# Editing a nanobody against an Aquimarina ABM domain protein

The surface covered by the nanobody combined two kinds of structure: helices bearing both charged and nonpolar side chains, and a neighboring strand with the loop leading into it. It belonged to an ABM domain-containing protein from Aquimarina, and all three of the nanobody's binding loops (CDR1, CDR2 and CDR3) reached it.

Target sequence: MNKLILVIMVNLLFNCTTKPDQNNSSMKTTPKVVEVVLFEAYPGYSKEDVKTALASLNDIVKLYHGFVERTTASNGDGKYVDIVYWNDMKSAKAAAEDLTKNQDAAAVFNIIKPESIQMYHFDAFNQFEE

Starting nanobody: QVQLQESGGGLVQAGDSLRLSCTTSGSIPLILIMGWFRQAPGEEREFGASINNTGSTNYADSVKGRFTISRDNAKNTVYLQMNSLKAEDTAVYYCAAGPWWGSTDPDDYSYWGQGTQVTVSS

Structure prediction before any mutation:
Amino acid sequence: MNKLILVIMVNLLFNCTTKPDQNNSSMKTTPKVVEVVLFEAYPGYSKEDVKTALASLNDIVKLYHGFVERTTASNGDGKYVDIVYWNDMKSAKAAAEDLTKNQDAAAVFNIIKPESIQMYHFDAFNQFEE
Amino acid sequence: QVQLQESGGGLVQAGDSLRLSCTTSGSIPLILIMGWFRQAPGEEREFGASINNTGSTNYADSVKGRFTISRDNAKNTVYLQMNSLKAEDTAVYYCAAGPWWGSTDPDDYSYWGQGTQVTVSS
């Protein structure tokens, strides 16, 4: 009677409280900033040289506080996208400011048509990985 | 090394016009916005106008319709045409440049000129 009811209630509460992995949810999907930069290179550079130069920025960008991940892509027709994930907007802003002063980055940026640059920042509200 | 140099300030009467210029020197490969801020004595710097690398402009409500920002890329110069000036437009005007589109926050601008005084007498 009373013992049987208590056992059932405890089992239901325990089963409910063992979901989910606390670290998966409690790591909290901290809103991340998605930086999207679209651009074109000057026509005097080969596609391979542009790709190599853009990839070389990894060694600079990875050192900034709040850097998470970078993906650089091409449409094969002279347009490029650089996607960078930051922990917060403050980190993305600080990195952008410092990059205007970085001499090694300047050499890479000289291959880009300045008037072609479109830069957007988004607050991430959903991330899914398999 | 990047430097911004303002010019065109002065003393004018209410209703007058002035044109400010800001010339850049040096290499600025990742400067995507240029703007004008102003600061009256004892006040914080206030956003006035901006123009980005694609030519899009933004204005503070207090100057919209009276001020026009423009640029001449061949001269590396940004202009602020100020029409129908009022006593409250009296301030030091600063040219600024940075990598951050659409910003009205002075902390988002990396480079600053020395400022030019604009005084509008009643």
């Amino acid at each position: 009677m009373n013992k049987l009811i208590l056992v059932i209630m405890v089992n239901l509460l325990f089963n409910c409280t063992t979901k989910p992995d606390q670290n998966n949810s409690s790591m909290k999907t901290t809103p991340k900033v998605v930086e999207v930069v679209l651009f074109e290179a000057y026509p005097g550079y080969s596609k391979e040289d542009v790709k190599t130069a853009l990839a070389s920025l990894n060694d600079i960008v990875k050192l900034y506080h709040g850097f998470v991940e970078r993906t650089t892509a091409s449409n094969g027709d002279g347009k490029y996208v650089d996607i960078v994930y930051w922990n917060d907007m403050k980190s993305a802003k600080a990195a952008a400011e410092d990059l205007t002063k970085n001499q090694d980055a300047a050499a890479v940026f000289n291959i880009i048509k300045p008037e072609s640059i479109q830069m957007y920042h988004f607050d991430a509200f959903n991330q899914f990985e398999e | 090394q990047v430097q911004l140099q303002e010019s065109g300030g002065g003393l004018v009467q209410a209703g007058d016009s002035l044109r400010l210029s800001c010339t850049t020197s040096g290499s600025i490969p990742l400067i995507l916005i240029m703007g004008w801020f102003r600061q009256a004595p004892g006040e914080e710097r206030e956003f006035g106008a901006s123009i980005n690398n694609t030519g899009s402009t933004n204005y503070a409500d207090s100057v919209k319709g009276r001020f026009t920002i423009s640029r001449d890329n061949a001269k590396n110069t940004v202009y602020l045409q100020m029409n129908s000036l009022k006593a409250e437009d009296t301030a030091v005007y600063y040219c600024a440049a940075g990598p951050w589109w659409g910003s009205t926050d002075p902390d988002d601008y990396s480079y600053w000129g020395q400022g030019t005084q604009v005084t509008v007498s009643s």

Every structure and effect described here was computed, and none was confirmed by experiment. Numbering runs sequentially along each chain, without an antibody numbering scheme. Residues belong to the nanobody unless labeled as the target's. Each round edited the current lead, the best design up to that point, and was compared with it.

## Round 1: S110G and Y111F

In CDR3, S110 rested against target E97, while Y111 made hydrogen bonds to target T100, including its backbone. Replacing them with glycine and phenylalanine had an essentially neutral predicted effect, and the starting design remained the lead.

G110 only grazed target E97 and K101. F111, lacking a hydroxyl, lay against target T100 and K101, and P29 gained contact with target T100. The new packing may have offset the lost hydrogen bonds.

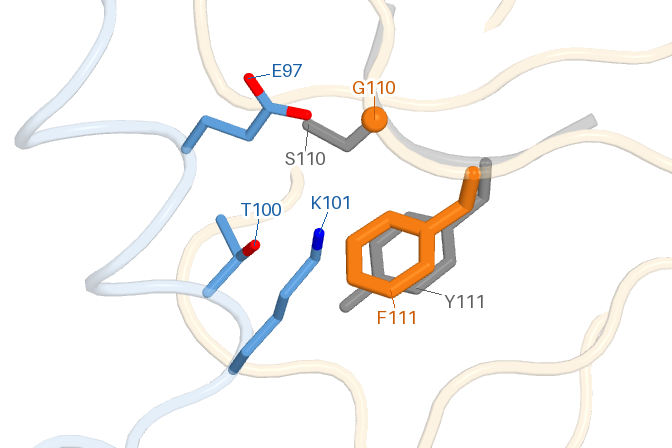
Y111F and S110G beside target E97, T100 and K101, with old side chains gray, new ones orange and target residues blue. Here and below, any dashes link polar atoms that lie close in one sampled model; a bond that most other predictions lack is treated as absent in the text.

## Round 2: L30A and Y111R

L30, in CDR1, sat against target L99, T100 and F109. It became alanine, and the hydrogen-bonding Y111 became arginine. The predicted effect was strongly negative.

The variant could not be placed reliably on the target. Alanine probably covered too little of the nonpolar patch, and arginine may have brought a positive charge near target K101.

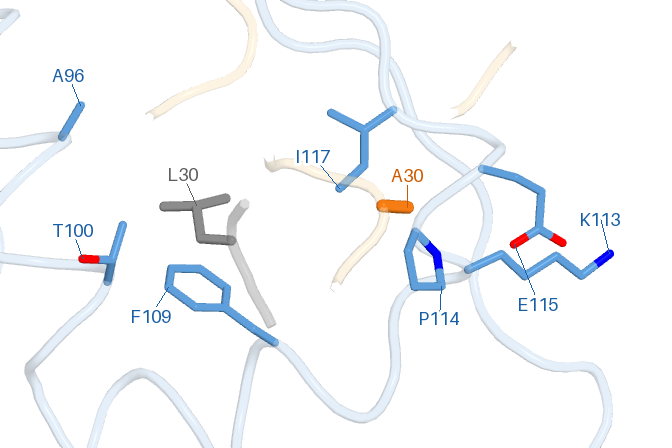
L30A, overlaid on the lead's pose, near target T100, F109 and I117.

## Round 3: N53L and W100S

N53, in CDR2, hydrogen-bonded to the backbone of target P114 and I117. W100, in CDR3, spread across target M89, A92, K93, A96 and H121. Together, N53L and W100S had a large negative predicted effect.

No dependable binding arrangement emerged. Leucine's side chain cannot form hydrogen bonds and serine has little of tryptophan's surface, so either loss could have been responsible.

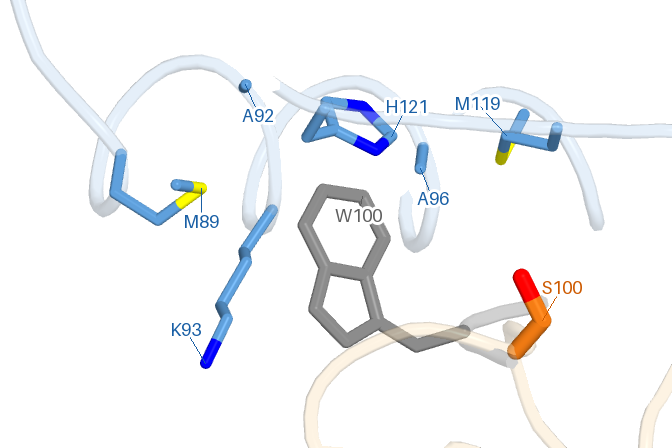
W100S, overlaid on the lead's pose, facing target M89, A92, K93, A96 and H121.

## Round 4: D108Q and Y111H

D108Q removed the charge from a CDR3 residue that formed a salt bridge with target K93, and Y111H shortened the side chain bonded to target T100. The predicted effect was negative.

The variant's position was uncertain. Losing the charge pair may have mattered, as may histidine's smaller, more polar ring.

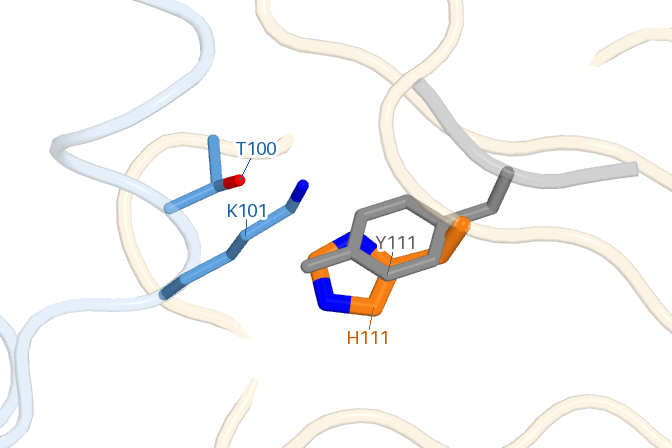
Y111H next to target T100 and K101.

## Round 5: L30W and N53A

L30W enlarged the residue touching target L99, T100 and F109, while N53A removed the amide bonded to the target backbone. For this pair, the predicted effect was sharply negative.

New contacts could not be assigned with confidence. Tryptophan may have been too bulky, and alanine offered no substitute for the hydrogen bonds.

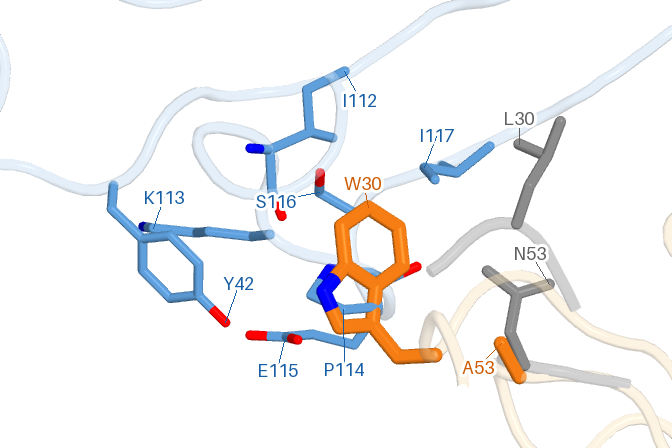
L30W and N53A, overlaid on the lead's pose, near target Y42 and I112 through I117.

## Round 6: L30M and N53D

The same positions received closer chemical relatives: methionine for the leucine against target F109, and aspartate for the asparagine bonded to target P114 and I117. A strongly negative predicted effect followed.

The complex had no trustworthy geometry. Aspartate resembles asparagine in shape but normally cannot donate a hydrogen bond, and it would carry a negative charge toward backbone carbonyls and target E115. Methionine's contribution could not be separated from this.

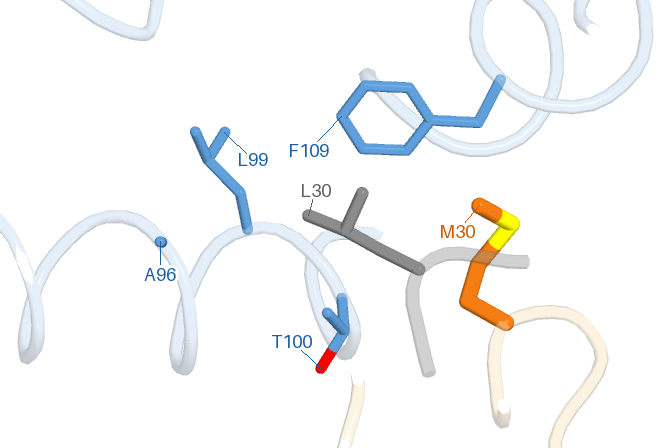
L30M among target A96, L99, T100 and F109.

## Round 7: W100Y and W101R

W100 covered target K93, A96 and their neighbors, while W101 lay along target Q118, M119 and Y120 in the strand. Exchanging them for tyrosine and arginine gave a heavily negative predicted effect.

The nanobody's placement became doubtful. Two broad indole rings probably supplied packing that a smaller ring and a flexible, charged chain could not replace.

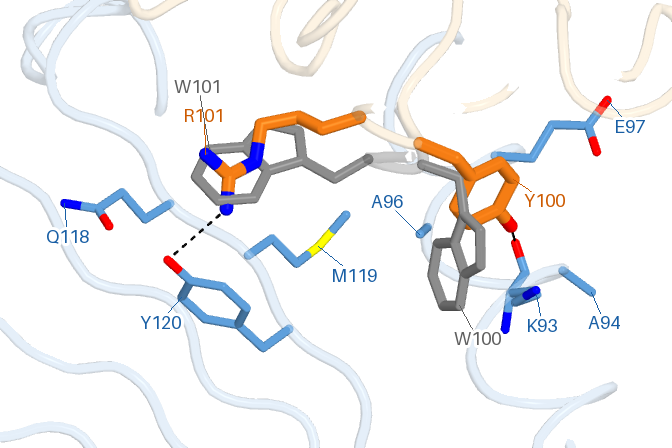
W100Y and W101R with target K93, A96, E97 and Q118 through Y120.

## Round 8: L30G and T54S

L30G deleted the side chain against target L99, T100 and F109. T54S trimmed a CDR2 residue that only brushed target E115 and I117. The predicted effect was negative by a wide margin.

No reliable contacts were obtained. Glycine was the likelier cause, since it removed more contact surface and could have loosened CDR1.

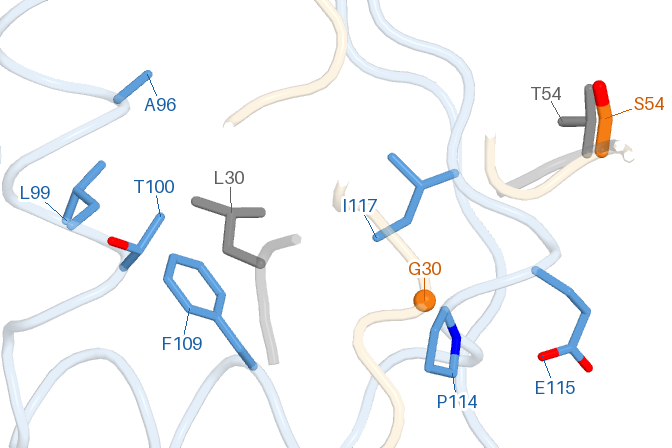
L30G and T54S, overlaid on the lead's pose, near target L99, T100, F109, E115 and I117.

## Round 9: L32M and P99I

L32, in CDR1, touched target I117 and M119, and P99, in CDR3, touched target A96 and T100. They became methionine and isoleucine. The predicted effect was strongly positive, and this variant became the current lead.

M32 kept both contacts, while I99 retained proline's partners and added target E97 and M119. W100 lost target M89 and A92 but gained packing with target E97 and M119, plus a hydrogen bond to that glutamate. L30 lost contact with target F109. Isoleucine plausibly helped by spanning helix and strand, although neither edit was tested alone.

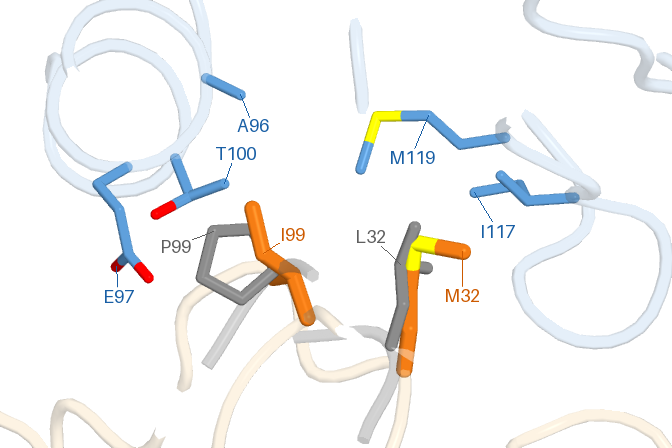
P99I and L32M against target A96, E97, T100, I117 and M119.

## Round 10: D108L and Y111W

In the current lead, D108 no longer paired with target K93 and merely skimmed target E97, while Y111 had only slight contact with target K101. Substituting leucine and tryptophan had a severely negative predicted effect.

The variant lacked a well-defined position. Such faint original contacts did not explain the loss, which may instead have involved the shape of CDR3.

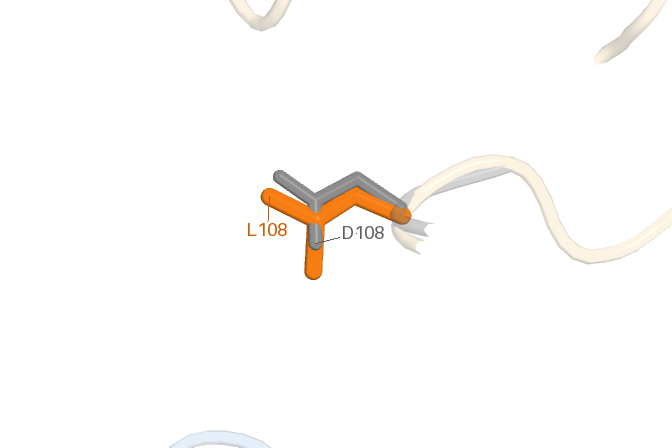
D108L, overlaid on the lead's pose, with no target residue close enough to be drawn.

## Round 11: L30V and T54I

L30 now touched target T100 and I117, and T54 still just reached target E115 and I117. With valine at 30 and isoleucine at 54, the predicted effect was positive. Both edits joined M32 and I99 in the current lead.

V30 rested on target T100 and F109, I54 remained marginal, and S110 gained a hydrogen bond to target K101. Valine's compact, branched shape may have suited the patch, but a contribution from I54 could not be excluded.

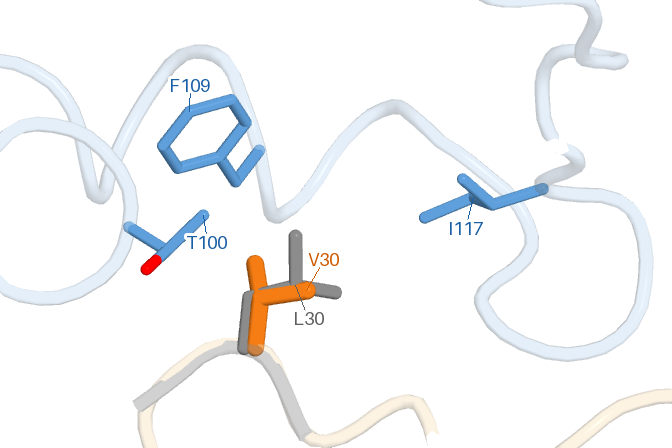
L30V beside target T100, F109 and I117.

## Round 12: P29Q and N53F

P29, in CDR1, made glancing contact with target T100, and N53 still bonded to the backbone of target P114 and I117. The predicted effect of introducing glutamine and phenylalanine was strongly negative.

No convincing complex was predicted. Like leucine, alanine and aspartate, phenylalanine lacked asparagine's side-chain hydrogen-bond donor, a plausible common cause. Removing proline may also have relaxed CDR1.

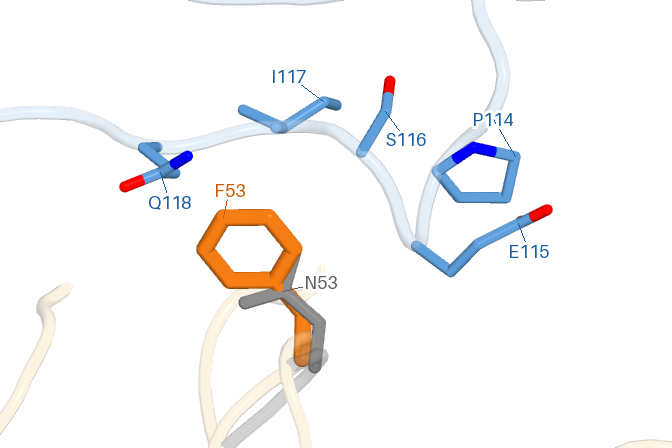
N53F, overlaid on the lead's pose, along target P114 through Q118.

## Round 13: I99F and S110F

I99 nestled among target A96, E97, T100 and M119, and S110 hydrogen-bonded to target E97 and K101. Changing both to phenylalanine produced a large negative predicted effect.

The binding geometry was unresolved. Because the variant with G110 had been tolerated, albeit in the starting design, crowding by the rings seemed a likelier explanation than loss of the hydroxyl alone.

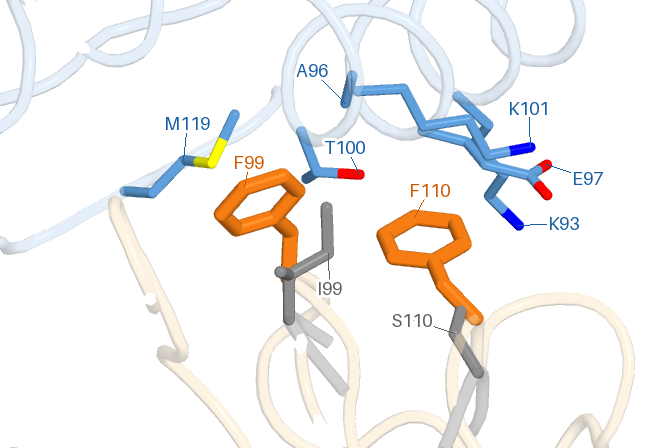
I99F and S110F near target A96, E97, T100, K101 and M119.

## Round 14: P29Q and M32S

P29, at the fringe of target T100, again became glutamine, and M32, against target I117 and M119, became serine. The predicted effect proved steeply negative.

The nanobody could not be positioned with confidence. Serine was probably too short and polar for these nonpolar partners, though P29Q, shared with round 12, was also suspect.

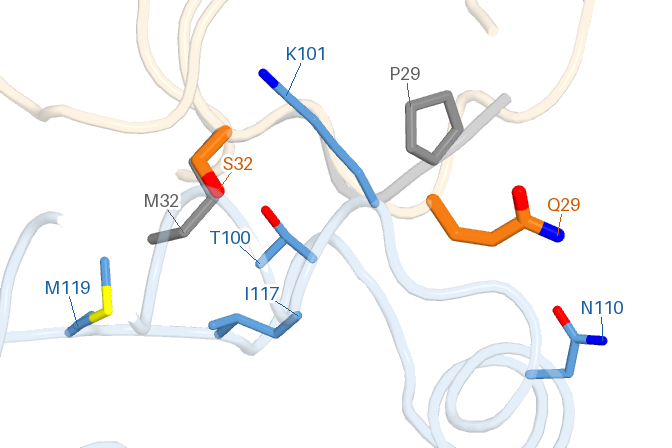
P29Q and M32S, overlaid on the lead's pose, near target T100, I117 and M119.

## Round 15: M32R and I99L

M32R placed a charge at the position facing target I117 and M119. I99L moved the branch point of the side chain touching target A96, E97, T100 and M119. Their joint predicted effect was strongly negative.

The prediction yielded no credible arrangement. Burying arginine against nonpolar residues was the likely cost, leaving leucine's suitability unsettled.

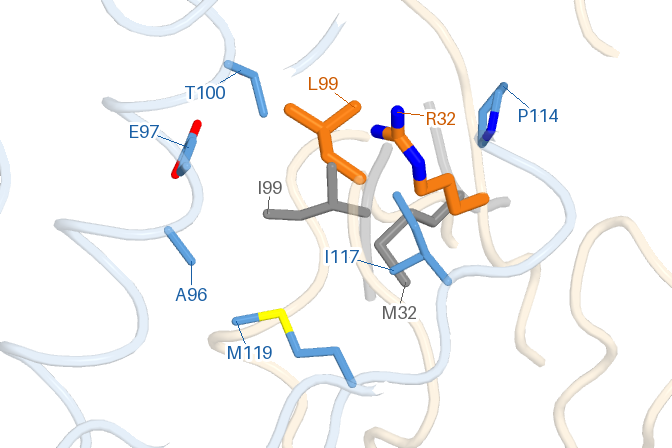
I99L and M32R with target A96, E97, T100, I117 and M119.

## Round 16: V30I and I99F

V30I lengthened the side chain on target T100 and F109, and I99F enlarged the one between target A96, E97, T100 and M119. The predicted effect was negative, and large.

F99 kept all of isoleucine's partners, and I30 touched target F109 and I117 but not T100. However, M32 lost target M119, and W100 lost target A96 and M119. The added bulk apparently displaced neighboring side chains, which would also fit the result with F99 in round 13.

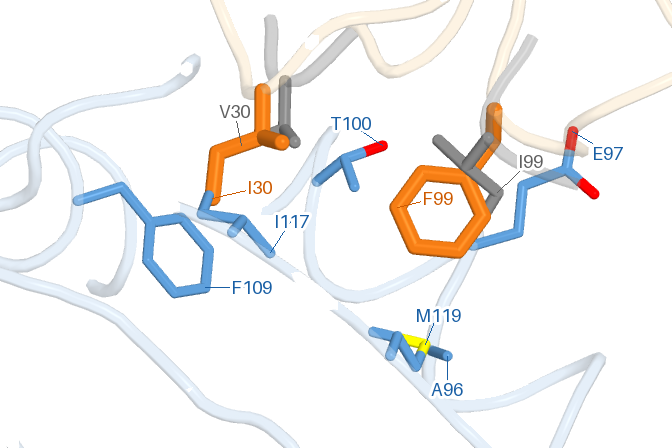
I99F and V30I among target A96, E97, T100, F109, I117 and M119.

## The resulting design

The best design came from round 11 and carried L30V, L32M, T54I and P99I. Its predicted binding was far better than that of the starting nanobody, although confidence in the modelled interface was only moderate.

Final nanobody: QVQLQESGGGLVQAGDSLRLSCTTSGSIPVIMIMGWFRQAPGEEREFGASINNIGSTNYADSVKGRFTISRDNAKNTVYLQMNSLKAEDTAVYYCAAGIWWGSTDPDDYSYWGQGTQVTVSS

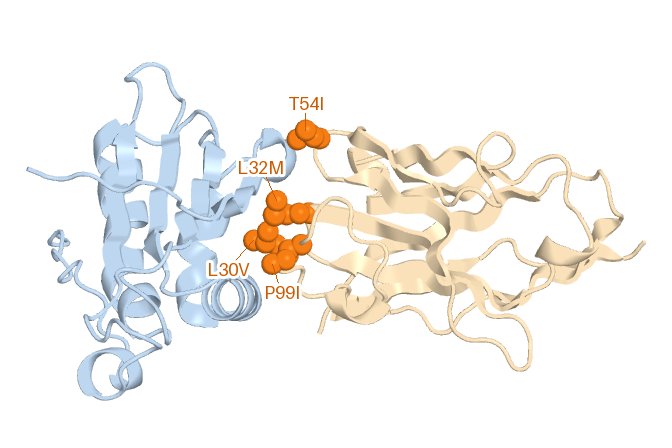
The whole final complex, with the target pale blue, the nanobody pale orange and the side chains that differ from the start as orange spheres.

## What the target wants from a binder

The predictions favored closely fitted nonpolar side chains across the helices and strand: compact valine at 30 against target T100 and F109, methionine at 32 against target I117 and M119, and isoleucine at 99 linking target A96, E97 and T100 to target M119. They also favored keeping both tryptophans, with W100 reaching from target K93 and E97 to target H121, and W101 lying on target Q118 and Y120.

Among the polar contacts, N53 had the strongest support, since every variant lacking its bonds to the backbone of target P114 and I117 fared far worse. At the edge, the predictions favored a small residue at 110, where serine bonded to target E97 and K101, and tyrosine or phenylalanine at 111.

They disfavored very small or bulky residues at 30, polar or charged residues at 32, phenylalanine at 99, and replacement of P29 or D108 despite their slight final contacts. Because all edits came in pairs, these preferences remained inferences rather than isolated effects.